# Substitutions in an antibody Fv modelled against ribosomal protein L7Ae

Target, the 50S ribosomal protein L7Ae from Spiroplasma: MGLDLDKILGSLGIISSTGKLIYGSKLFDQIKSQKVKIIFTTSDMGKSQLKKINDKANFYNVKIINNLFDSEKLSKAIGKTNIKSVGVSDENFVKLLLNKIE

Starting Fv (heavy chain H: and light chain L:, each numbered sequentially): VH: EVQLVESGGGLIQPGGSLRLSCAASGLTISKSLMSWVRQAPGKGLEWVSVLRPNGSTNYAGSVKGRFTISRDNSKNTLYLQMNSLRAEDTAVYYCARTGEDGDSIVWGQGTTVTVSS VL: DIQMTQSPSSLSASVGDRVTITCRASQSISFYLNWYQQKPGKAPKLLIYAADTLQSGVPSRFSGSGSGTDFTLTISSLQPEDFATYYCQQNYNGSLWTFGPGTKVDIK

Here is the predicted structure of the unmutated complex.
Amino acid sequence: MGLDLDKILGSLGIISSTGKLIYGSKLFDQIKSQKVKIIFTTSDMGKSQLKKINDKANFYNVKIINNLFDSEKLSKAIGKTNIKSVGVSDENFVKLLLNKIE
Amino acid sequence: EVQLVESGGGLIQPGGSLRLSCAASGLTISKSLMSWVRQAPGKGLEWVSVLRPNGSTNYAGSVKGRFTISRDNSKNTLYLQMNSLRAEDTAVYYCARTGEDGDSIVWGQGTTVTVSS
Amino acid sequence: DIQMTQSPSSLSASVGDRVTITCRASQSISFYLNWYQQKPGKAPKLLIYAADTLQSGVPSRFSGSGSGTDFTLTISSLQPEDFATYYCQQNYNGSLWTFGPGTKVDIK
């Protein structure tokens, strides 16, 4: 069964509206404090930053999903600009997202 | 200076058990991604197991159910408990540390395990 | 599991030769490919990470290329200290890291 990107992006938008979407400078801090349960990166993320976040995800054993969508689509869905990676820590939202990815 | 020193290798009969140790200095094992990698005589490298700072582990299929990776934070020491040993487990066993940046890898010198009747 | 293969399994070369070693992954691993050098009785030494980036202190005669499933290690002018076995290793997130079977580079 294929991925429904619109539903994933819609869910990220809802999570963003609740204030529970993690991005920007807080993302790496919360990965290190082991609060982040899933990470999404964009297809246009630069190699250096992509390596950095994937290394951290492996180090802290955080699920990471790369290349589902570009920054333009992600940023629009969450009401921001120039966002290339996001994380989710809320267990219920993580379950919601995982159901859409399977 | 960062060092990893493996010990506990030796000669053991098939079906036996052995515990390897990896003592660390200059780094904190509980805050590191720690691995065991082995190399059979004349063969290539095989990743055996990993232990992450959060306690999560993974094992190669060939050792799953028989080997257990663990650590003792008070002694800053990594362990590999090897049970039900087989001839194909004969190898030099290295411990390795990977930092948060996947390119900062430190290797020990290795300890030799020989499984032979 | 991601299987890694290498070609050739061994080669003989002279000092000054250009040496090329290839590595293939059973599925895409993007740029998550490392190259190690190992001499007899020694632990592996990291040469290249992220497919094409030289580790600090590694001579510029070493280079890496590729992405996805196909990768290449090149030694532009082989030196006496380069006779060793070379391993590729994938570190793609979400799987146990695996090594290629190695390529032995011997004196011709």

None of these binders has been made or tested, and all structures and binding effects are computed predictions.

## Heavy-chain loops around target F59

The H:E100L mutant is predicted to associate with the target less readily than the parent, here the starting design. In the parent, H:E100 of CDR-H3 lies against K56, F59 and Y60 and hydrogen-bonds to Y60 (residues without a prefix belong to the target). Leucine offers a nonpolar surface but cannot form that bond. The mutant yields no reliable binding geometry, so its contacts cannot be assigned, and the parent is retained.

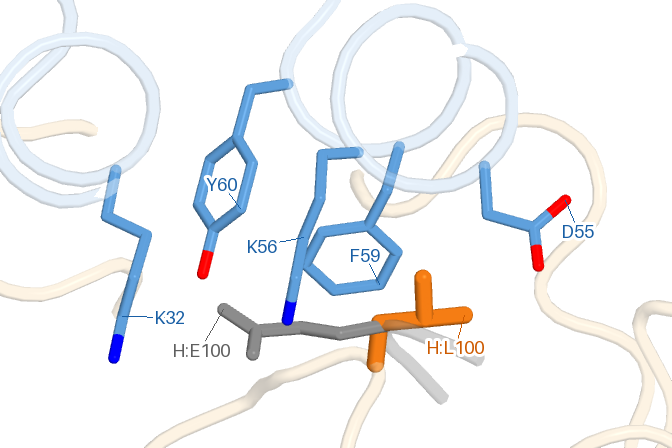
H:E100L near target K56, F59 and Y60, with the old side chain in gray, the new one in orange and target residues in blue. In every panel, a dashed line is a polar contact in that particular model; the text follows the consensus of the predictions, so the two can differ.

Following H:E100R, the binder is expected to bind less tightly than the parent. Arginine is long and polar, but it reverses the charge beside K56, and again the placement of the binder is uncertain. Since both leucine and arginine fall short, the site probably favors the carboxylate itself, which can accept a hydrogen bond from Y60 and complement the nearby lysine. H:E100 stays.

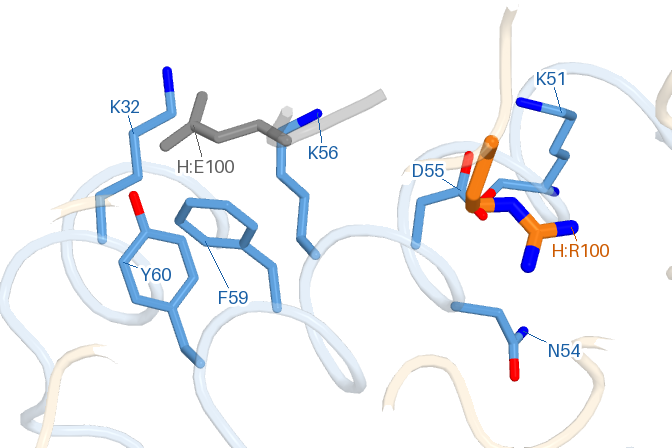
H:E100R laid onto the parent's pose, near target K56, F59 and Y60.

In CDR-H1, the H:S32L substitution leaves the predicted affinity essentially unaltered. Serine only grazes F59, and leucine gets no better purchase on the ring despite its larger nonpolar surface. A salt bridge appears elsewhere, between H:D103 and K51, without a net benefit. The substitution is not carried forward.

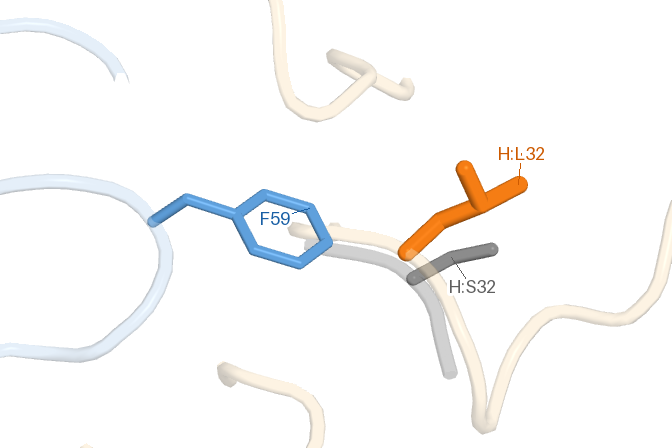
H:S32L beside target F59.

H:P53S, in CDR-H2, leaves the modelled complex about as stable as the parent's. The proline ring rests against F59, whereas serine makes only marginal contact with F59 and Y60. H:D103 pairs with K51, but H:D101 comes close to the like-charged D55 and L:A50 no longer lies against K51. These shifts may offset one another, or the proline contact may contribute little. The parent is kept.

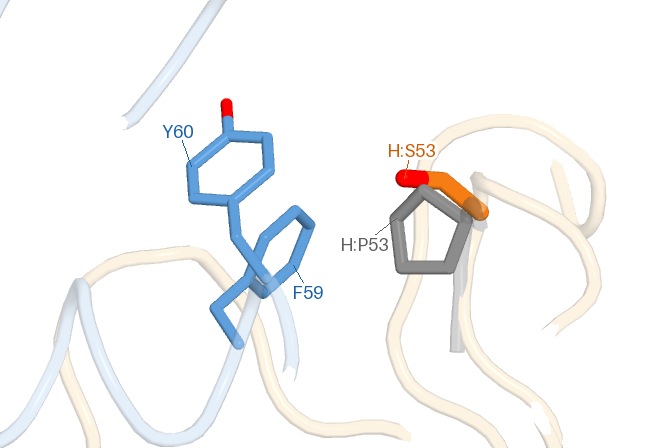
H:P53S beside target F59 and Y60.

The H:G99M mutant is predicted to associate as readily as the parent. This CDR-H3 position remains at the fringe of F59 even with a long, flexible side chain. The loop exchanges one salt bridge for another, losing H:D101 with K56 and gaining H:D103 with K51, while H:D103 also approaches D55. As at H:S32, added bulk creates no real packing on F59, and the substitution is set aside.

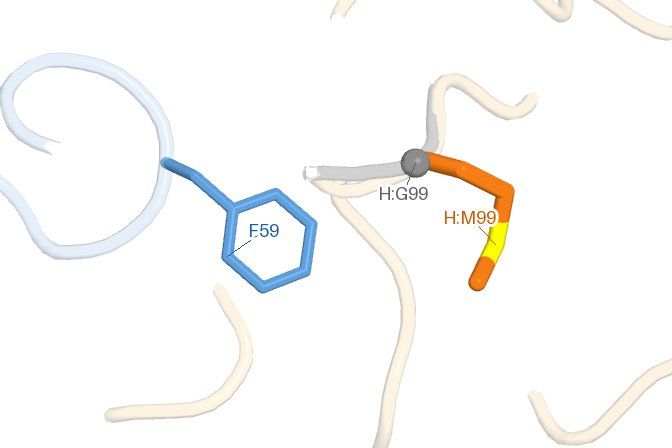
H:G99M beside target F59.

## CDR-L1 and the target helix at L50

With L:F31Q, the binder is expected to bind about as tightly as the parent. The phenylalanine covers K47, L50 and K51, a surface formed by a leucine and the hydrocarbon stems of lysines. Glutamine keeps only the K47 contact, and the backbone hydrogen bond from L:A50 to K47 is lost. The contacts do not explain why these losses are tolerated. L:F31 is retained.

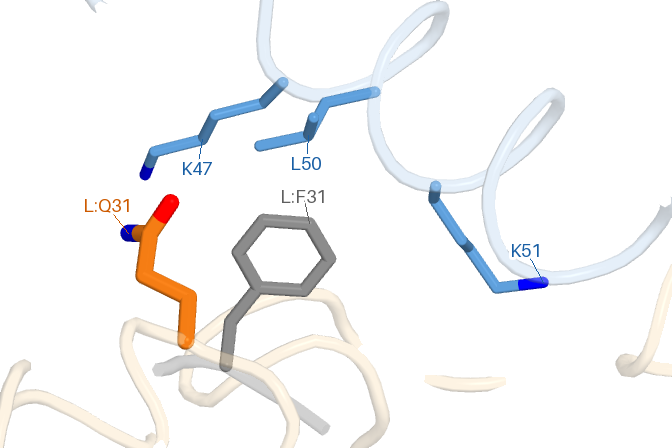
L:F31Q with target K47, L50 and K51.

The L:S30I substitution increases the predicted affinity. Serine has no persistent contact with the target, whereas isoleucine reaches L50 on the helix and N66 on a neighboring strand. L:Y32 also gains a hydrogen bond to D55. On the heavy chain, H:L33 and H:R52 lose contacts with N58, and H:S56 stops packing against N61. Burying a branched hydrocarbon against L50 plausibly outweighs those losses, and this mutant becomes the parent.

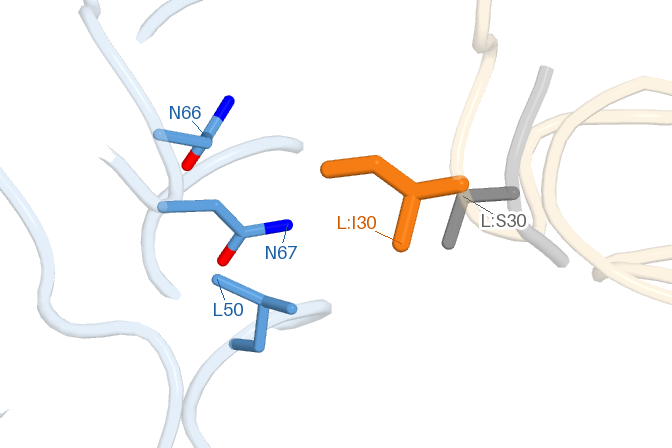
L:S30I with target L50, N66 and N67.

L:Y32F greatly stabilizes the modelled complex. In the parent, the tyrosine lies against N54 and hydrogen-bonds to D55 and the K51 backbone. Phenylalanine gives up those bonds and packs along L50, K51 and N54. H:R52 regains its bond to the N58 backbone and H:S56 its packing on N61, although H:D101 loses a backbone bond to K51 and nears D55.

A buried hydroxyl must shed water and satisfy strict bonding geometry, so removing it may let the ring settle more closely onto the helix. The substitution is carried forward, giving the parent L:S30I + L:Y32F.

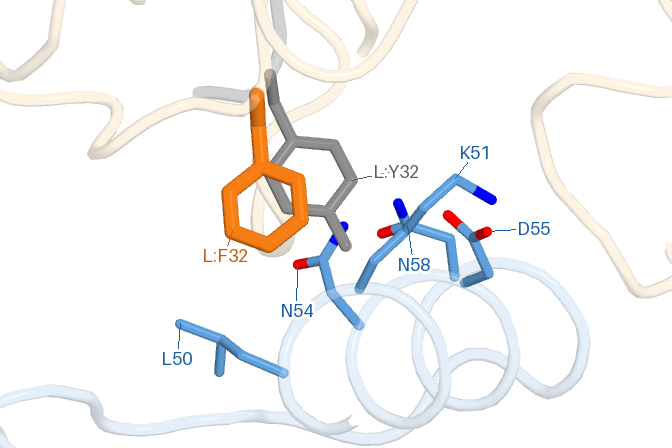
L:Y32F with target L50, K51, N54 and D55.

## CDR-L3 near target N58

The L:N93D mutant is predicted to associate more readily than the parent. Asparagine hydrogen-bonds to N58 and the backbones of V62 and I64, packs on I64, and bonds to N54 through its own backbone. Aspartate, which lacks the amide donor, keeps only a glancing contact with N58. Its neighbors engage instead: the L:Y92 backbone bonds to N54 and N58, and the L:G94 backbone to N58. The L:N91 backbone bond to N54 and the packing of H:E100 on K56 are lost.

The gain therefore seems indirect, perhaps arising from a loop conformation that presents its backbone better to the target's asparagines. The parent becomes L:S30I + L:Y32F + L:N93D.

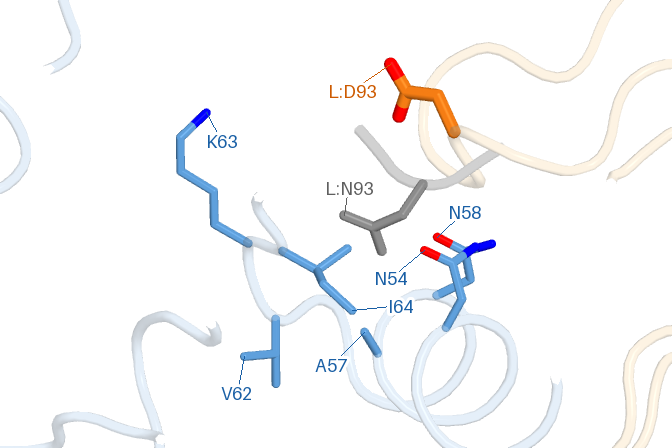
L:N93D with target N54, N58, V62 and I64.

Following L:D93I, the binder is expected to bind less tightly. Isoleucine finds no lasting contact, and the L:Y92 backbone bond to N54 disappears. New packing of L:Y92 on N66 and of H:E100 on K56 does not compensate, nor does the separation of H:D103 from D55. A β-branched hydrophobe may suit this loop's shape and exposure less well than aspartate, which is kept.

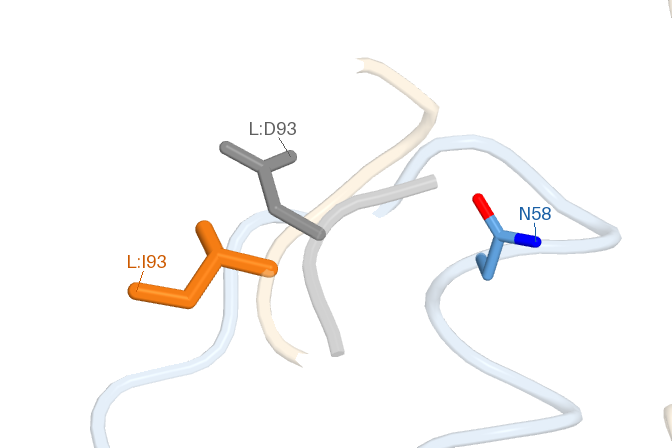
L:D93I near target N58.

## CDR-L1 and the heavy-chain loops along the helix

The L:I30T substitution decreases the predicted affinity. Threonine preserves the β-branch, but it is shorter and polar, and it merely brushes L50 and N67 where isoleucine packs on L50 and N66. H:E100 gains packing on K56, to no overall advantage. Branching alone appears insufficient without nonpolar reach, and L:I30 stays.

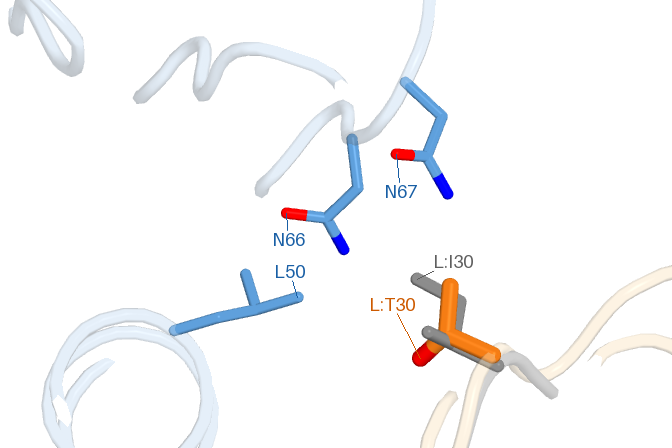
L:I30T with target L50, N66 and N67.

H:R52L, in CDR-H2, leaves the computed stability of the complex about the same. Arginine bonds to the N58 backbone and lies against N61, and leucine preserves only the N61 contact. H:N54 also loses its hydrogen bond and packing with Q34, and H:S56 its packing on N61. These polar contacts at the edge of the interface may be worth little more than the bonds to water that they replace. The parent is unchanged.

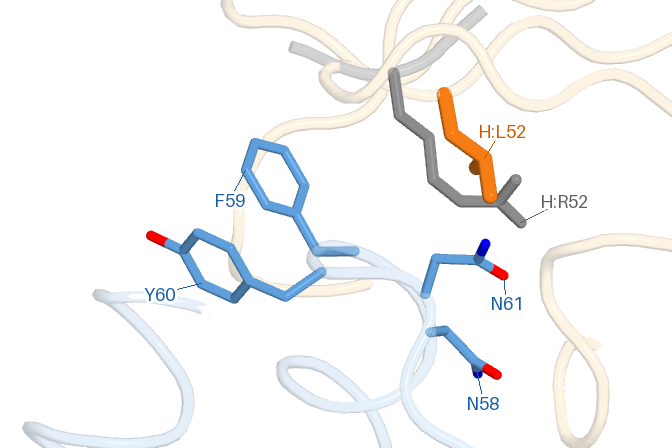
H:R52L with target N58 and N61.

The H:D103N mutant is predicted to associate as readily as the parent. This CDR-H3 aspartate forms a salt bridge with K51 but also sits close to the acidic D55. Asparagine keeps a hydrogen bond to K51 and removes the charge, so the lost attraction and the relieved repulsion probably cancel. The substitution is not adopted.

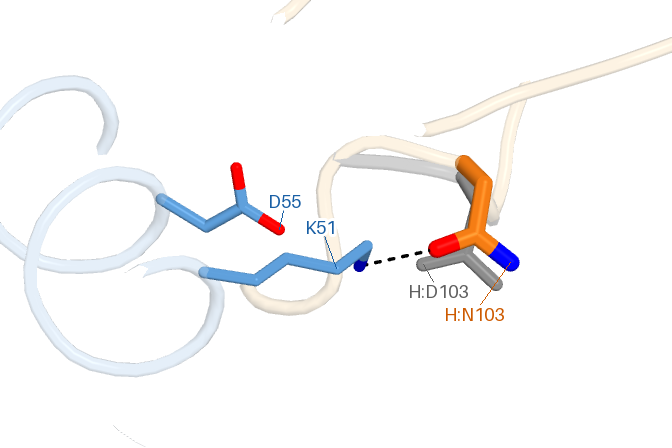
H:D103N with target K51 and D55.

After the reversion L:I30S, the binder is expected to bind less tightly than the parent. Serine makes only faint contact with L50 and none with N66. Elsewhere, H:E100 trades its salt bridge with K56 for packing, and H:D103 moves away from D55. Together with the threonine result, this supports a role for nonpolar bulk at this position, one that persists alongside L:F32 and L:D93. Isoleucine is retained.

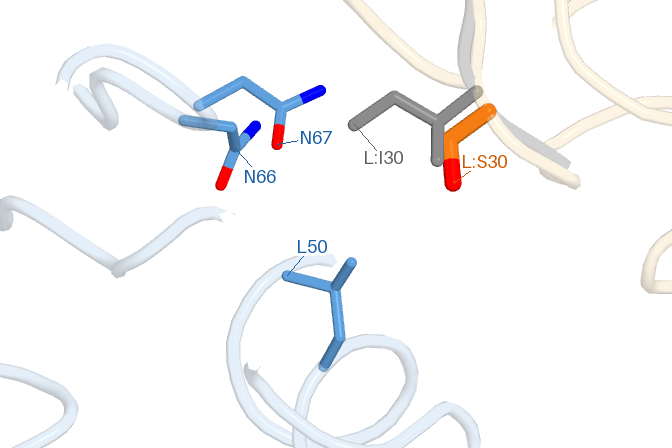
L:I30S with target L50, N66 and N67.

The H:T98P substitution lowers the predicted affinity. Threonine, near the base of CDR-H3, is only in marginal contact with F59, and proline makes no consistent contact at all. Further along the loop, H:E100 loses its packing on Y60 and the H:G102 backbone its bond to D55, while H:E100 gains packing on K56 and the H:D101 backbone a bond to K51. Proline restricts the backbone and removes an amide hydrogen, so it probably acts by reshaping the loop. H:T98 stays.

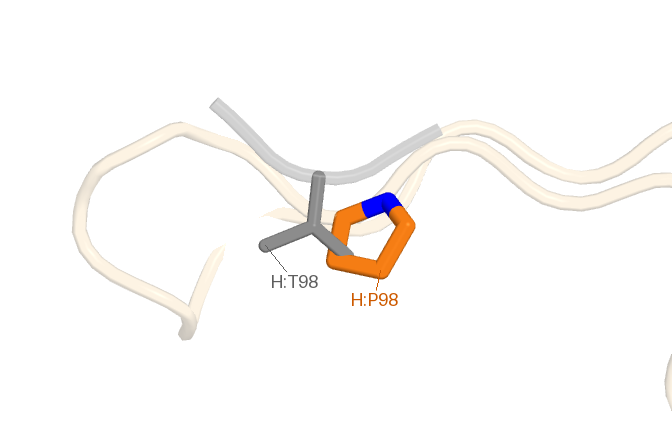
H:T98P, with no target residue close enough to be drawn.

H:D101Y destabilizes the modelled complex. Aspartate pairs with K56, albeit close to D55, whereas tyrosine contributes only a backbone bond to K51. H:D103 loses its salt bridge with K51, H:G102 its backbone bond to D55, and H:E100 its packing on Y60, although it gains packing on K56. H:G99M also breaks the bridge from H:D101 to K56 with no clear cost, so the wider disturbance of CDR-H3 is the likelier cause here. The parent is kept.

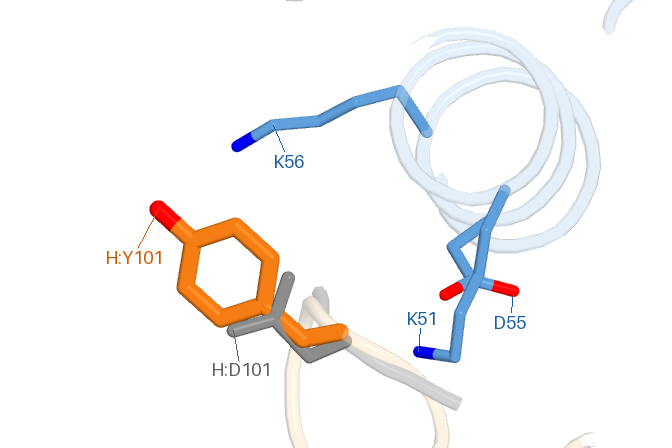
H:D101Y with target K51, D55 and K56.

The L:F31I mutant is predicted to associate less readily than the parent. Isoleucine still lies against K47 and L50 but misses K51. L:I30 also loses its packing on L50, and the L:Y92 backbone its bonds to N54 and N58. In exchange, H:E100 gains a salt bridge with K32 and packing on K56, and L:D93 a bond to the I64 backbone.

Glutamine likewise misses K51 and is tolerated, though in the starting background. The penalty may thus come from unsettling L:I30 and CDR-L3 more than from losing the ring's own contact. L:F31 is retained.

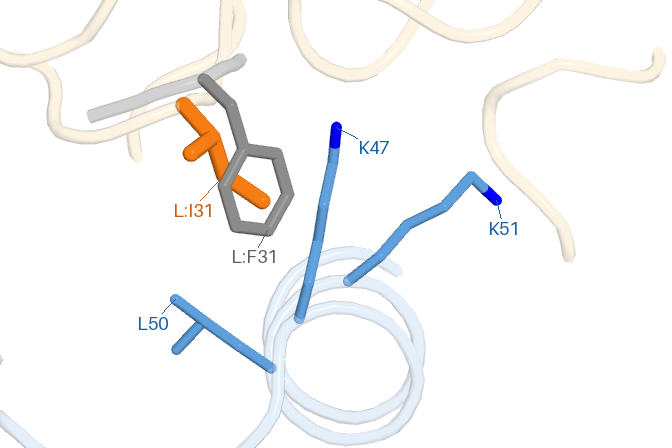
L:F31I with target K47, L50 and K51.

## The resulting interface

The best design overall is L:S30I + L:Y32F + L:N93D. It is predicted to bind far better than the starting Fv, and its interface is modelled with confidence.

Final sequence: VH: EVQLVESGGGLIQPGGSLRLSCAASGLTISKSLMSWVRQAPGKGLEWVSVLRPNGSTNYAGSVKGRFTISRDNSKNTLYLQMNSLRAEDTAVYYCARTGEDGDSIVWGQGTTVTVSS VL: DIQMTQSPSSLSASVGDRVTITCRASQSIIFFLNWYQQKPGKAPKLLIYAADTLQSGVPSRFSGSGSGTDFTLTISSLQPEDFATYYCQQNYDGSLWTFGPGTKVDIK

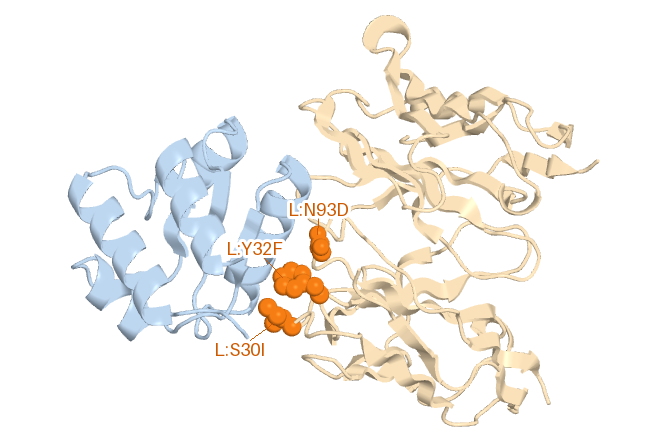
The whole final complex, with the target in pale blue, the binder in pale orange and the side chains that differ from the start as orange spheres.

The predictions favor nonpolar coverage of the target helix around K47, L50, K51 and N54. This calls for a hydrophobe with the reach of isoleucine at L:30 and for phenylalanine at L:32, where removing the hydroxyl gives the largest predicted gain. Phenylalanine is also the safest choice at L:31. At L:93, aspartate is preferred to asparagine or isoleucine, apparently because it helps the neighboring backbone bond to N54 and N58.

On the heavy chain, the models favor glutamate at H:100, facing K56, F59 and Y60, and aspartate at H:101, in a CDR-H3 that keeps the H:G102 backbone bonded to D55. The substitutions tried at H:32, H:52, H:53, H:99 and H:103 make little difference. The choices to avoid are small polar residues at L:30, isoleucine at L:31 or L:93, leucine or arginine at H:100, and loop-disturbing changes such as proline at H:98 or tyrosine at H:101.